The target is ADP-ribose glycohydrolase OARD1: MAGSPNEDSEGSRITYVKGDLFACPQTDSLVHCISEDCRMGAGIAVLFKKKFGGVQELLNQQKKSGEVAVLKRDGRYIYYLITKKRASHKPTYENLRKSLEAMKSHCLKNGVTDLSMPRIGCGLDRLQWENVSAIIEEVFEATDIRITVYTL

The starting binder is a nanobody, numbered sequentially along its chain: QVQLQESGGGLVQPGGSLRLSCAASGDDISDFRMGWYRQAPGHQRELVAVKRSGRTASYTESVKGRFTISRDNARKMVYLQMNSLKPEDTAVYYCNAVGREYVGYYLPAKDYWGQGTQVTVSS

The predicted pose of the binder on its target:
Amino acid sequence: MAGSPNEDSEGSRITYVKGDLFACPQTDSLVHCISEDCRMGAGIAVLFKKKFGGVQELLNQQKKSGEVAVLKRDGRYIYYLITKKRASHKPTYENLRKSLEAMKSHCLKNGVTDLSMPRIGCGLDRLQWENVSAIIEEVFEATDIRITVYTL
Amino acid sequence: QVQLQESGGGLVQPGGSLRLSCAASGDDISDFRMGWYRQAPGHQRELVAVKRSGRTASYTESVKGRFTISRDNARKMVYLQMNSLKPEDTAVYYCNAVGREYVGYYLPAKDYWGQGTQVTVSS
């Protein structure tokens, strides 16, 4: 079976695209990580805040680390993985996994089939992408949800 | 490029049924995510259903069990069968297609939209 490597490749859920995350299809749901206080004061979170607003709407959801806050925007969802208590804290892989599980559940309930995201948890939050990507693959392996990761 | 044209909208009483059609022209749609979205006056656009060839369809919760999306790739048609219609289903319904190009690396996928067809559910 040396001539059939694409079965393993076809099992991969994540596609990598060079480009601006916000140029993704307007029907893709978006994902990034924030703290419980919803400050969104640094990194890509600033761009999410500018583009989608909704800070009070997110605060009103009262989500804790390991959960997900959600905005509904023009036929798609903007997912805010809550991975730490305060903006100055660091997330854990455990809370990231829990937040991803919560997001998966919301996706399946609401008909979401495509997610676009940056390398979540890896910029200012300093998680390692090889570990984060492995968690994403594990959480979503039993679903038909396609994930696109945007890199600059 | 893909152009999409919806048809089949109209006025129907609560509890009634309608079948929407979406005719695609241009590129083959076999590998595209096809979908139906709706927008009522004063509301944001809302997902209704999506379908990729060979995959289970996905639906927003409020239409599960009542609406069915289907595709005929050979005829380049996408359908939405709407049963047990309710006044809150009143909206303009849009056909949507999403496709991705590969040119040695993946380009961002593109959305294509129809012009919409009005569905009105009222007594």

Every structure and binding outcome here is a computer prediction, not a measurement.

We begin with three binder mutations: R to S at position 33, R to Q at 52 and D to S at 111. In CDR1, R33 hydrogen-bonds to target T27 and forms salt bridges with D28 and D114. R52, in CDR2, also pairs with target D114, while D111, in CDR3, meets target P25, Q26 and T27. Predicted affinity falls far below that of the starting sequence. No reliable pose emerges, perhaps because so many polar contacts go at once.

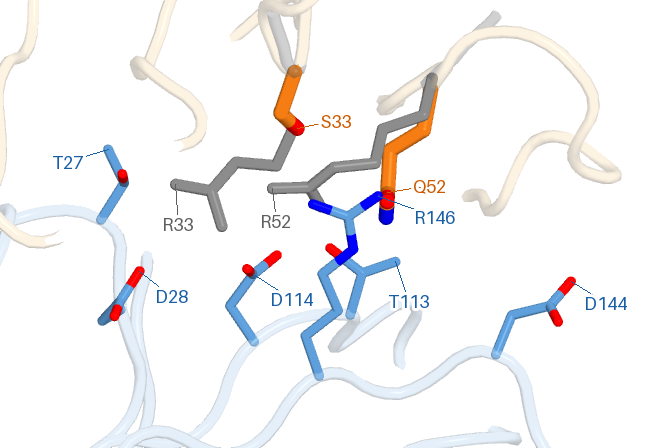
R33S and R52Q, overlaid on the earlier pose near target D28, D114 and R146, with old side chains gray, new ones orange and target residues blue. In every panel, a dashed line is a polar contact in that particular model; some don't hold up in repeat predictions, and the text doesn't count them.

Next, in CDR3, we change R to Y at position 100, Y to R at 106 and D to E at 111. R100 hydrogen-bonds to target T148, Y106 rests on T15, and D111 lies along P25 to T27. The bottom line is improved predicted binding, and this becomes the parent sequence, on which further designs are built. Y100 packs against and hydrogen-bonds to target R146, and R106 touches V17. E111 keeps the old contacts and also reaches the target's T27 backbone. Longer reach there, or less positive charge near R146, may help, but we cannot separate the three mutations.

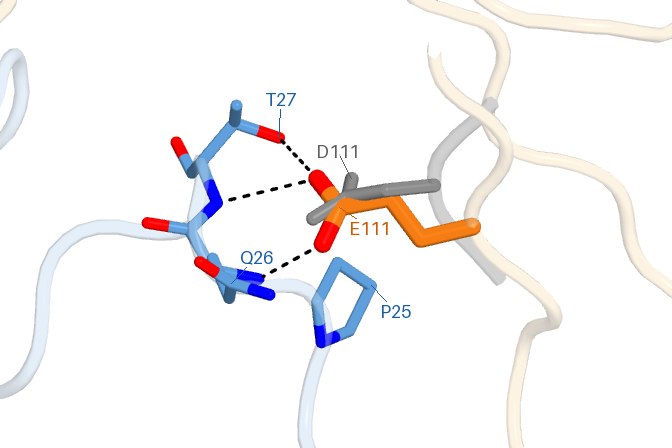
D111E beside target P25, Q26 and T27.

Now take R to L at position 52, where the arginine hydrogen-bonds to the backbone of target D144 and sits near the like-charged R146. This mutation is expected to yield a looser binder. Leucine packs against target T113 and R146, but that apparently cannot replace the hydrogen bond.

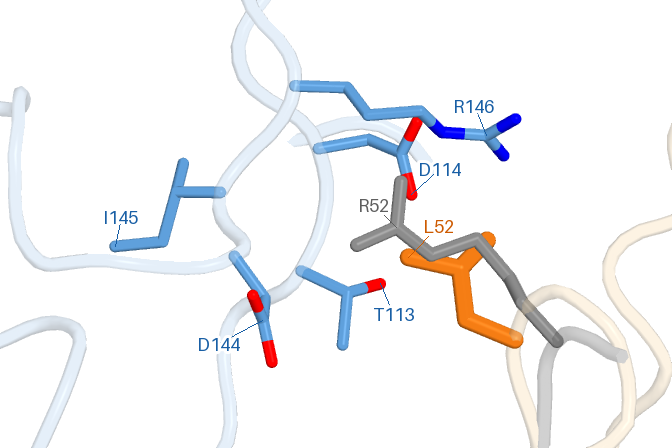
R52L among target T113, D114, D144 and R146.

The next design has Y to K at position 59, L to V at 107 and E to S at 111. Y59 and L107 only graze target G111 and V17, respectively, while E111 grips P25 to T27. Modelling suggests it binds far less tightly than the parent sequence. Its placement is uncertain, and serine may be too short to make glutamate's hydrogen bonds.

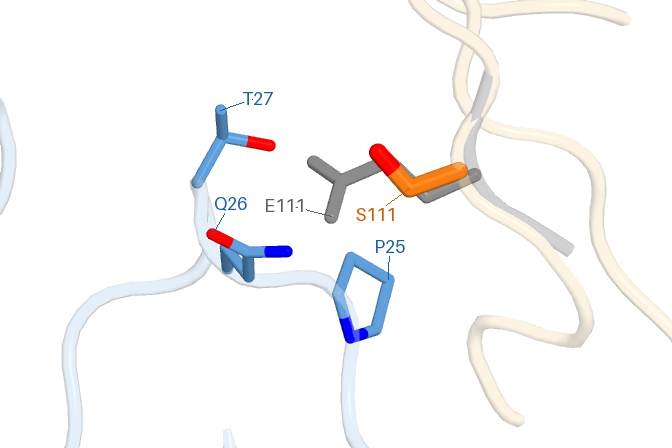
E111S, overlaid on the earlier pose beside target P25, Q26 and T27.

We then combine R to Y at position 52, P to N at 108 and E to T at 111. R52 bonds to the target's D144 backbone, P108 brushes V17, and E111 holds P25 to T27. Computed affinity drops sharply, with no dependable pose. Two hydrogen-bonding side chains are replaced and a proline's stiffness is lost, and any of these could matter.

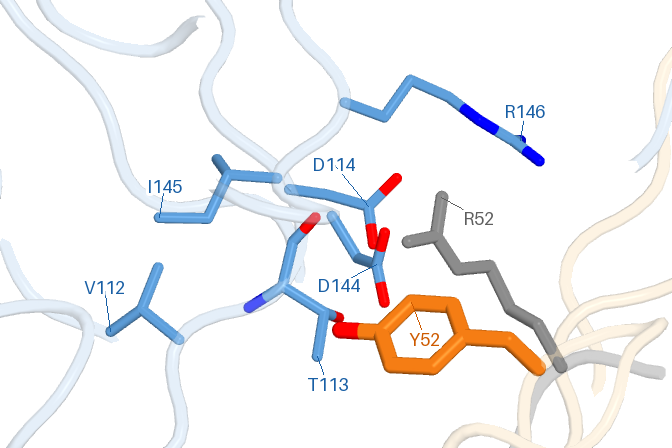
R52Y, overlaid on the earlier pose near target D114, D144 and R146.

Consider R to D at position 33, the arginine that meets target T27, D28 and D114. The predicted result is much poorer binding. The model finds no convincing arrangement, plausibly because a negative charge now faces two target aspartates.

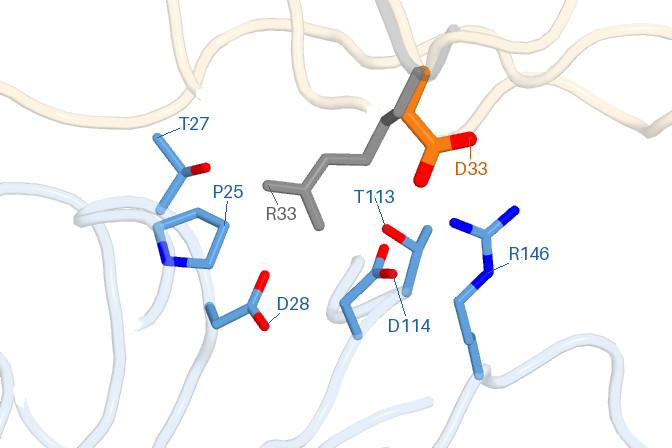
R33D, overlaid on the earlier pose near target T27, D28 and D114.

Next come Y to H at position 59, L to M at 107 and E to H at 111. The first two old residues lightly touch target G111 and V17, and the glutamate bonds to Q26 and T27. These mutations give a far looser binder in the model, without a settled pose. Histidine may be a poor substitute for a carboxylate there, although its effect is not isolated.

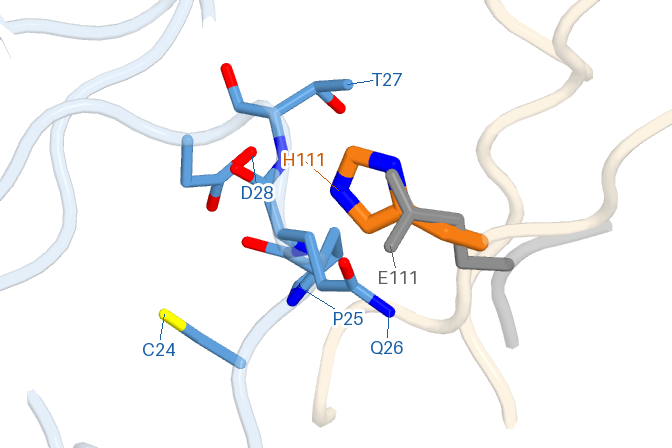
E111H, overlaid on the earlier pose along target C24 to D28.

In CDR2, we change G to Y at position 54, R to F at 55 and S to R at 58. G54 has no lasting target contact, R55 forms a salt bridge with target D144, and S58 lies against G111. This design is predicted to bind much less tightly, and its pose is unreliable. The added bulk may crowd the loop or the interface.

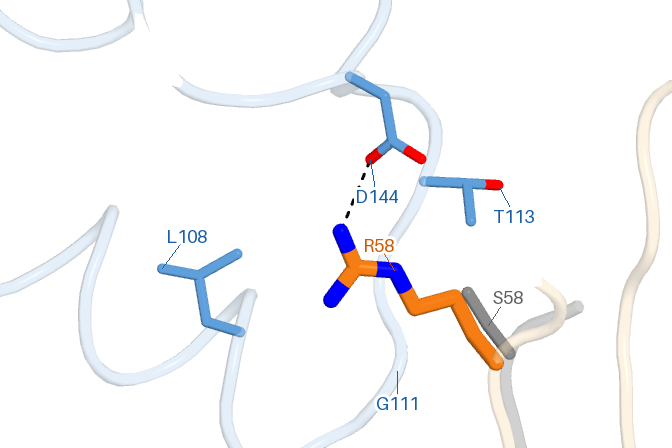
S58R near target L108, G111 and T113.

Now we try G to N at position 54, Y to T at 59 and A to M at 109. G54 is clear of the target, Y59 skims target G111, and A109 sits on P25. Predicted affinity is far lower than for the parent sequence, with no trustworthy pose. Methionine may not fit where alanine does, or the loop may need its glycine.

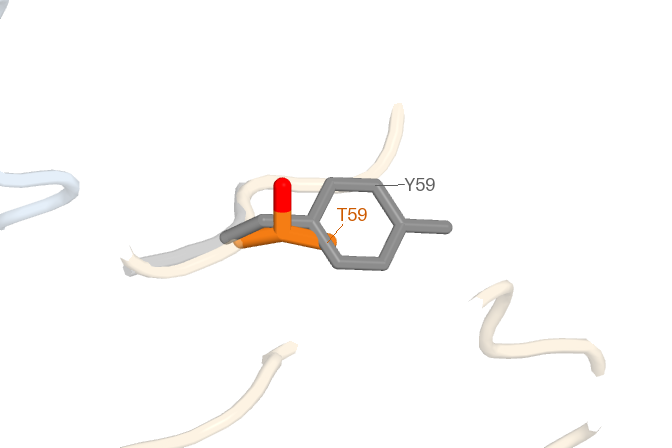
Y59T, overlaid on the earlier pose, with no target residue close enough to draw.

Then we have R to P at position 33, R to G at 52 and V to L at 98. The arginines engage the target's acidic patch at D28, D114 and D144, and V98 packs against P25. The upshot is much weaker computed binding and an unresolved pose. Losing both arginines is a likely contributor.

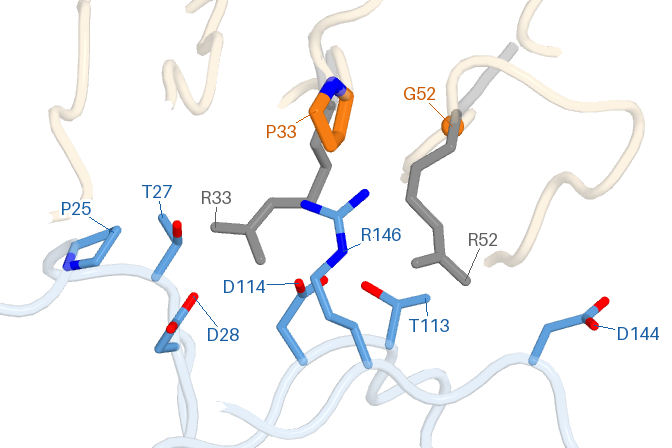
R33P and R52G, overlaid on the earlier pose near target D28, D114 and D144.

Another design takes R to F at position 33, S to P at 58 and Y to G at 100. The old residues contact the target's D28 and D114, its G111 and its R146, respectively. Together, the mutations are expected to yield a far looser binder. No pose is convincing; phenylalanine cannot form salt bridges, and proline and glycine may also disturb the backbone.

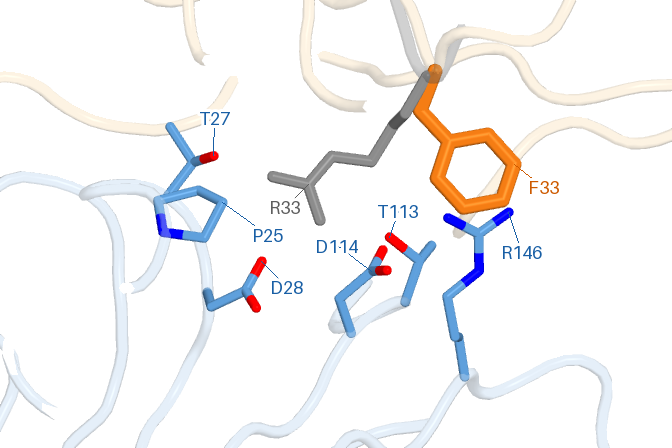
R33F, overlaid on the earlier pose near target T27, D28 and D114.

We move to S to G at position 58, Y to E at 100 and Y to P at 102. S58 touches target G111, Y100 leans on R146, and Y102 has no persistent partner. The model has this design binding far less tightly, in no well-defined position. Glutamate might seem suited to R146, but target D114 is also close, and removing two aromatic rings could unsettle CDR3.

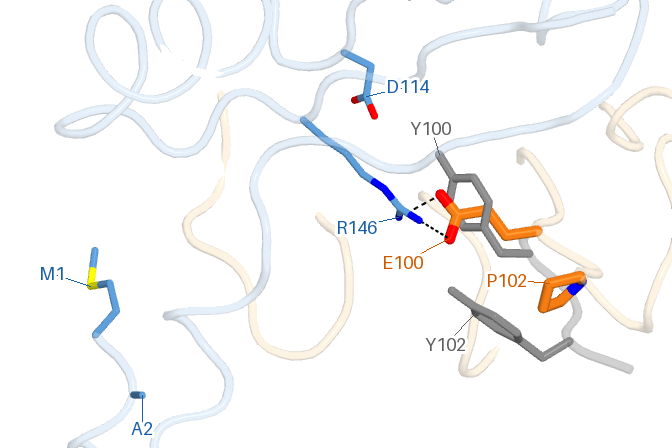
Y100E and Y102P with target M1, A2, D114 and R146.

Now we make only Y to V at position 102, where the tyrosine has no consistent target contact. Predicted affinity decreases greatly. Valine finds no partner either, binder L47 gains a contact with target G111, and binder E111 loses a hydrogen bond to T27. These shifts hardly explain so large a drop; the ring may support the shape of CDR3.

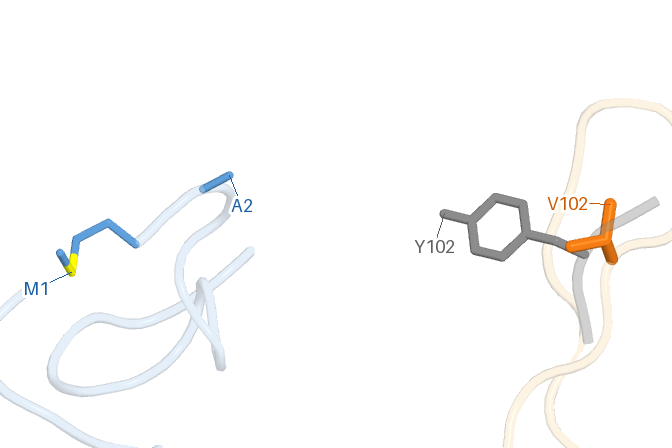
Y102V near target M1 and A2.

Next is R to G at position 55, where the arginine packs against target D144 and forms a salt bridge with it. The bottom line is better predicted binding, and this becomes the parent sequence. Glycine makes no steady contact, so the contacts do not explain the gain. Perhaps it lets the CDR2 turn relax.

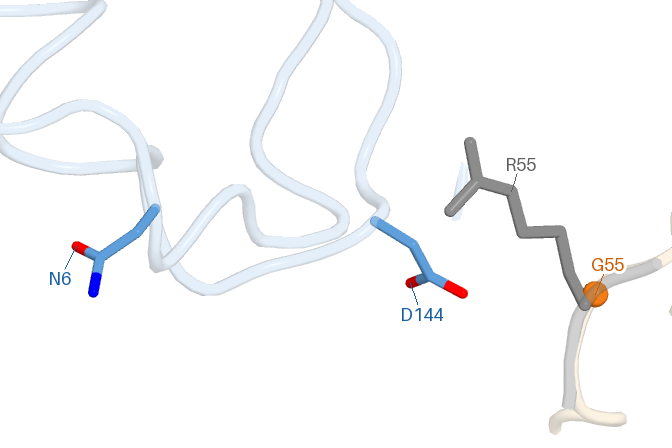
R55G with target N6 and D144.

We return to R to S at position 33, this time alone, where the arginine still meets target T27, D28 and D114. This is predicted to yield a much looser binder, with no reliable pose. Since a neutral replacement is costly too, the arginine's own interactions probably matter, beyond any repulsion that aspartate introduces.

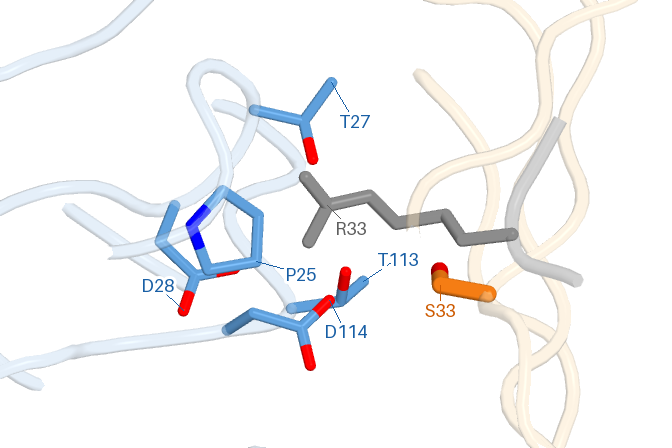
R33S, overlaid on the earlier pose near target T27, D28 and D114.

Now consider T to K at position 56, a CDR2 residue that just brushes target D144. Taken alone, it is expected to bind less tightly than the parent sequence. Lysine also only brushes D144. Binder E46, Y59 and E61 gain contacts with target K72, G111 and K109, respectively, so the contacts leave the decline unexplained.

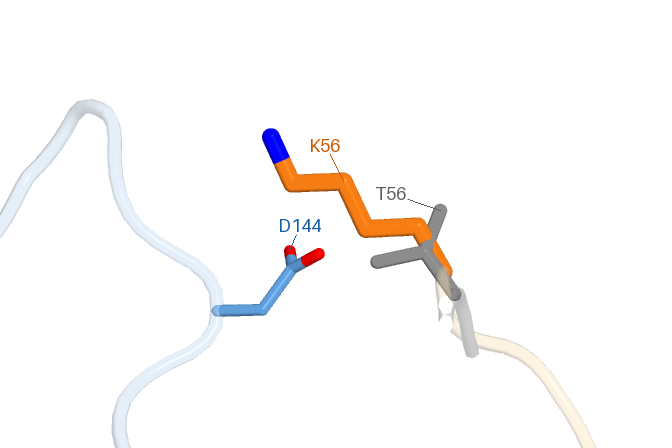
T56K beside target D144.

We take T to K at position 56 again, with G to S at 99 and Y to N at 105. T56 grazes target D144, and neither CDR3 residue has a stable target contact. Predicted affinity rises above that of the parent sequence. N105 forms a backbone-to-backbone hydrogen bond with target K18, while K56 and S99 add no firm contact. Binder E46, Y59 and E61 again gain contacts, and R33 loses its salt bridge to target D28. Because the lysine alone is unfavorable, the CDR3 pair probably drives the gain, perhaps by seating the loop against the target's strand.

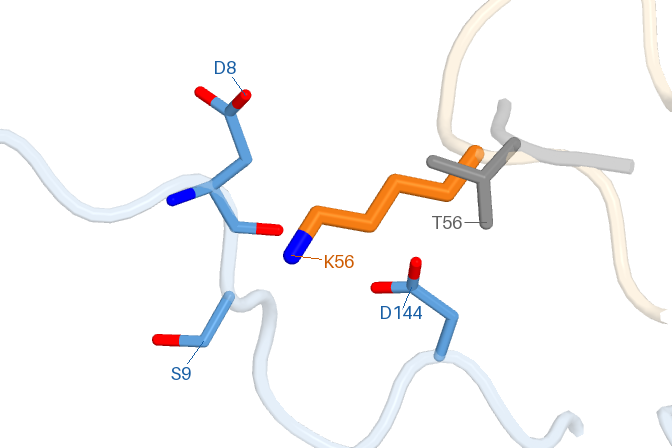
T56K with target D8, S9 and D144.

That last design is the best overall, and is predicted to bind far better than the start. It carries G at 55, K at 56, S at 99, Y at 100, N at 105, R at 106 and E at 111: QVQLQESGGGLVQPGGSLRLSCAASGDDISDFRMGWYRQAPGHQRELVAVKRSGGKASYTESVKGRFTISRDNARKMVYLQMNSLKPEDTAVYYCNAVSYEYVGNRLPAKEYWGQGTQVTVSS

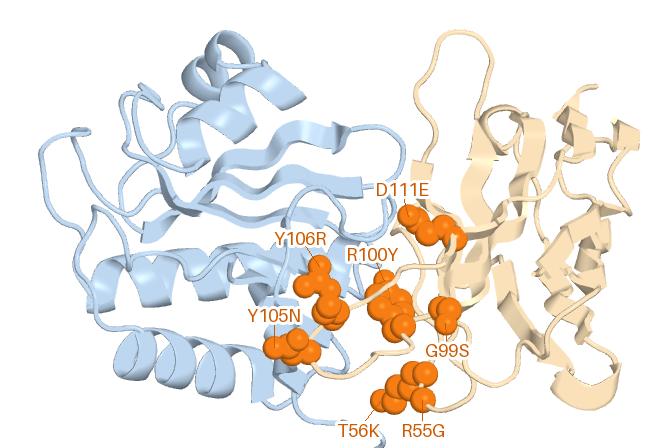
The final complex, with the target pale blue, the binder pale orange and side chains that differ from the start as orange spheres.

So what does this target want? The predictions favor arginines at binder positions 33 and 52, both pairing with target D114 and offering further hydrogen bonds. They favor keeping tyrosine at binder 102, which ends up on target T15 and V17.

Target P25 is covered by binder V98, Y100, L107, A109 and E111, a mostly nonpolar set. An acidic side chain at binder 111 appears to suit the Q26 backbone, though that position is never varied alone. Binder N105 pairs its backbone with target K18, and the unchanged framework residues Y37, Q44, R45, E46 and W113 meet target T27 and the stretch from K72 to G75.

The predictions argue against removing the positive charge at binder 33, leucine at 52, valine at 102 and lysine at 56 on its own. At binder 55, they prefer glycine even at the price of a salt bridge.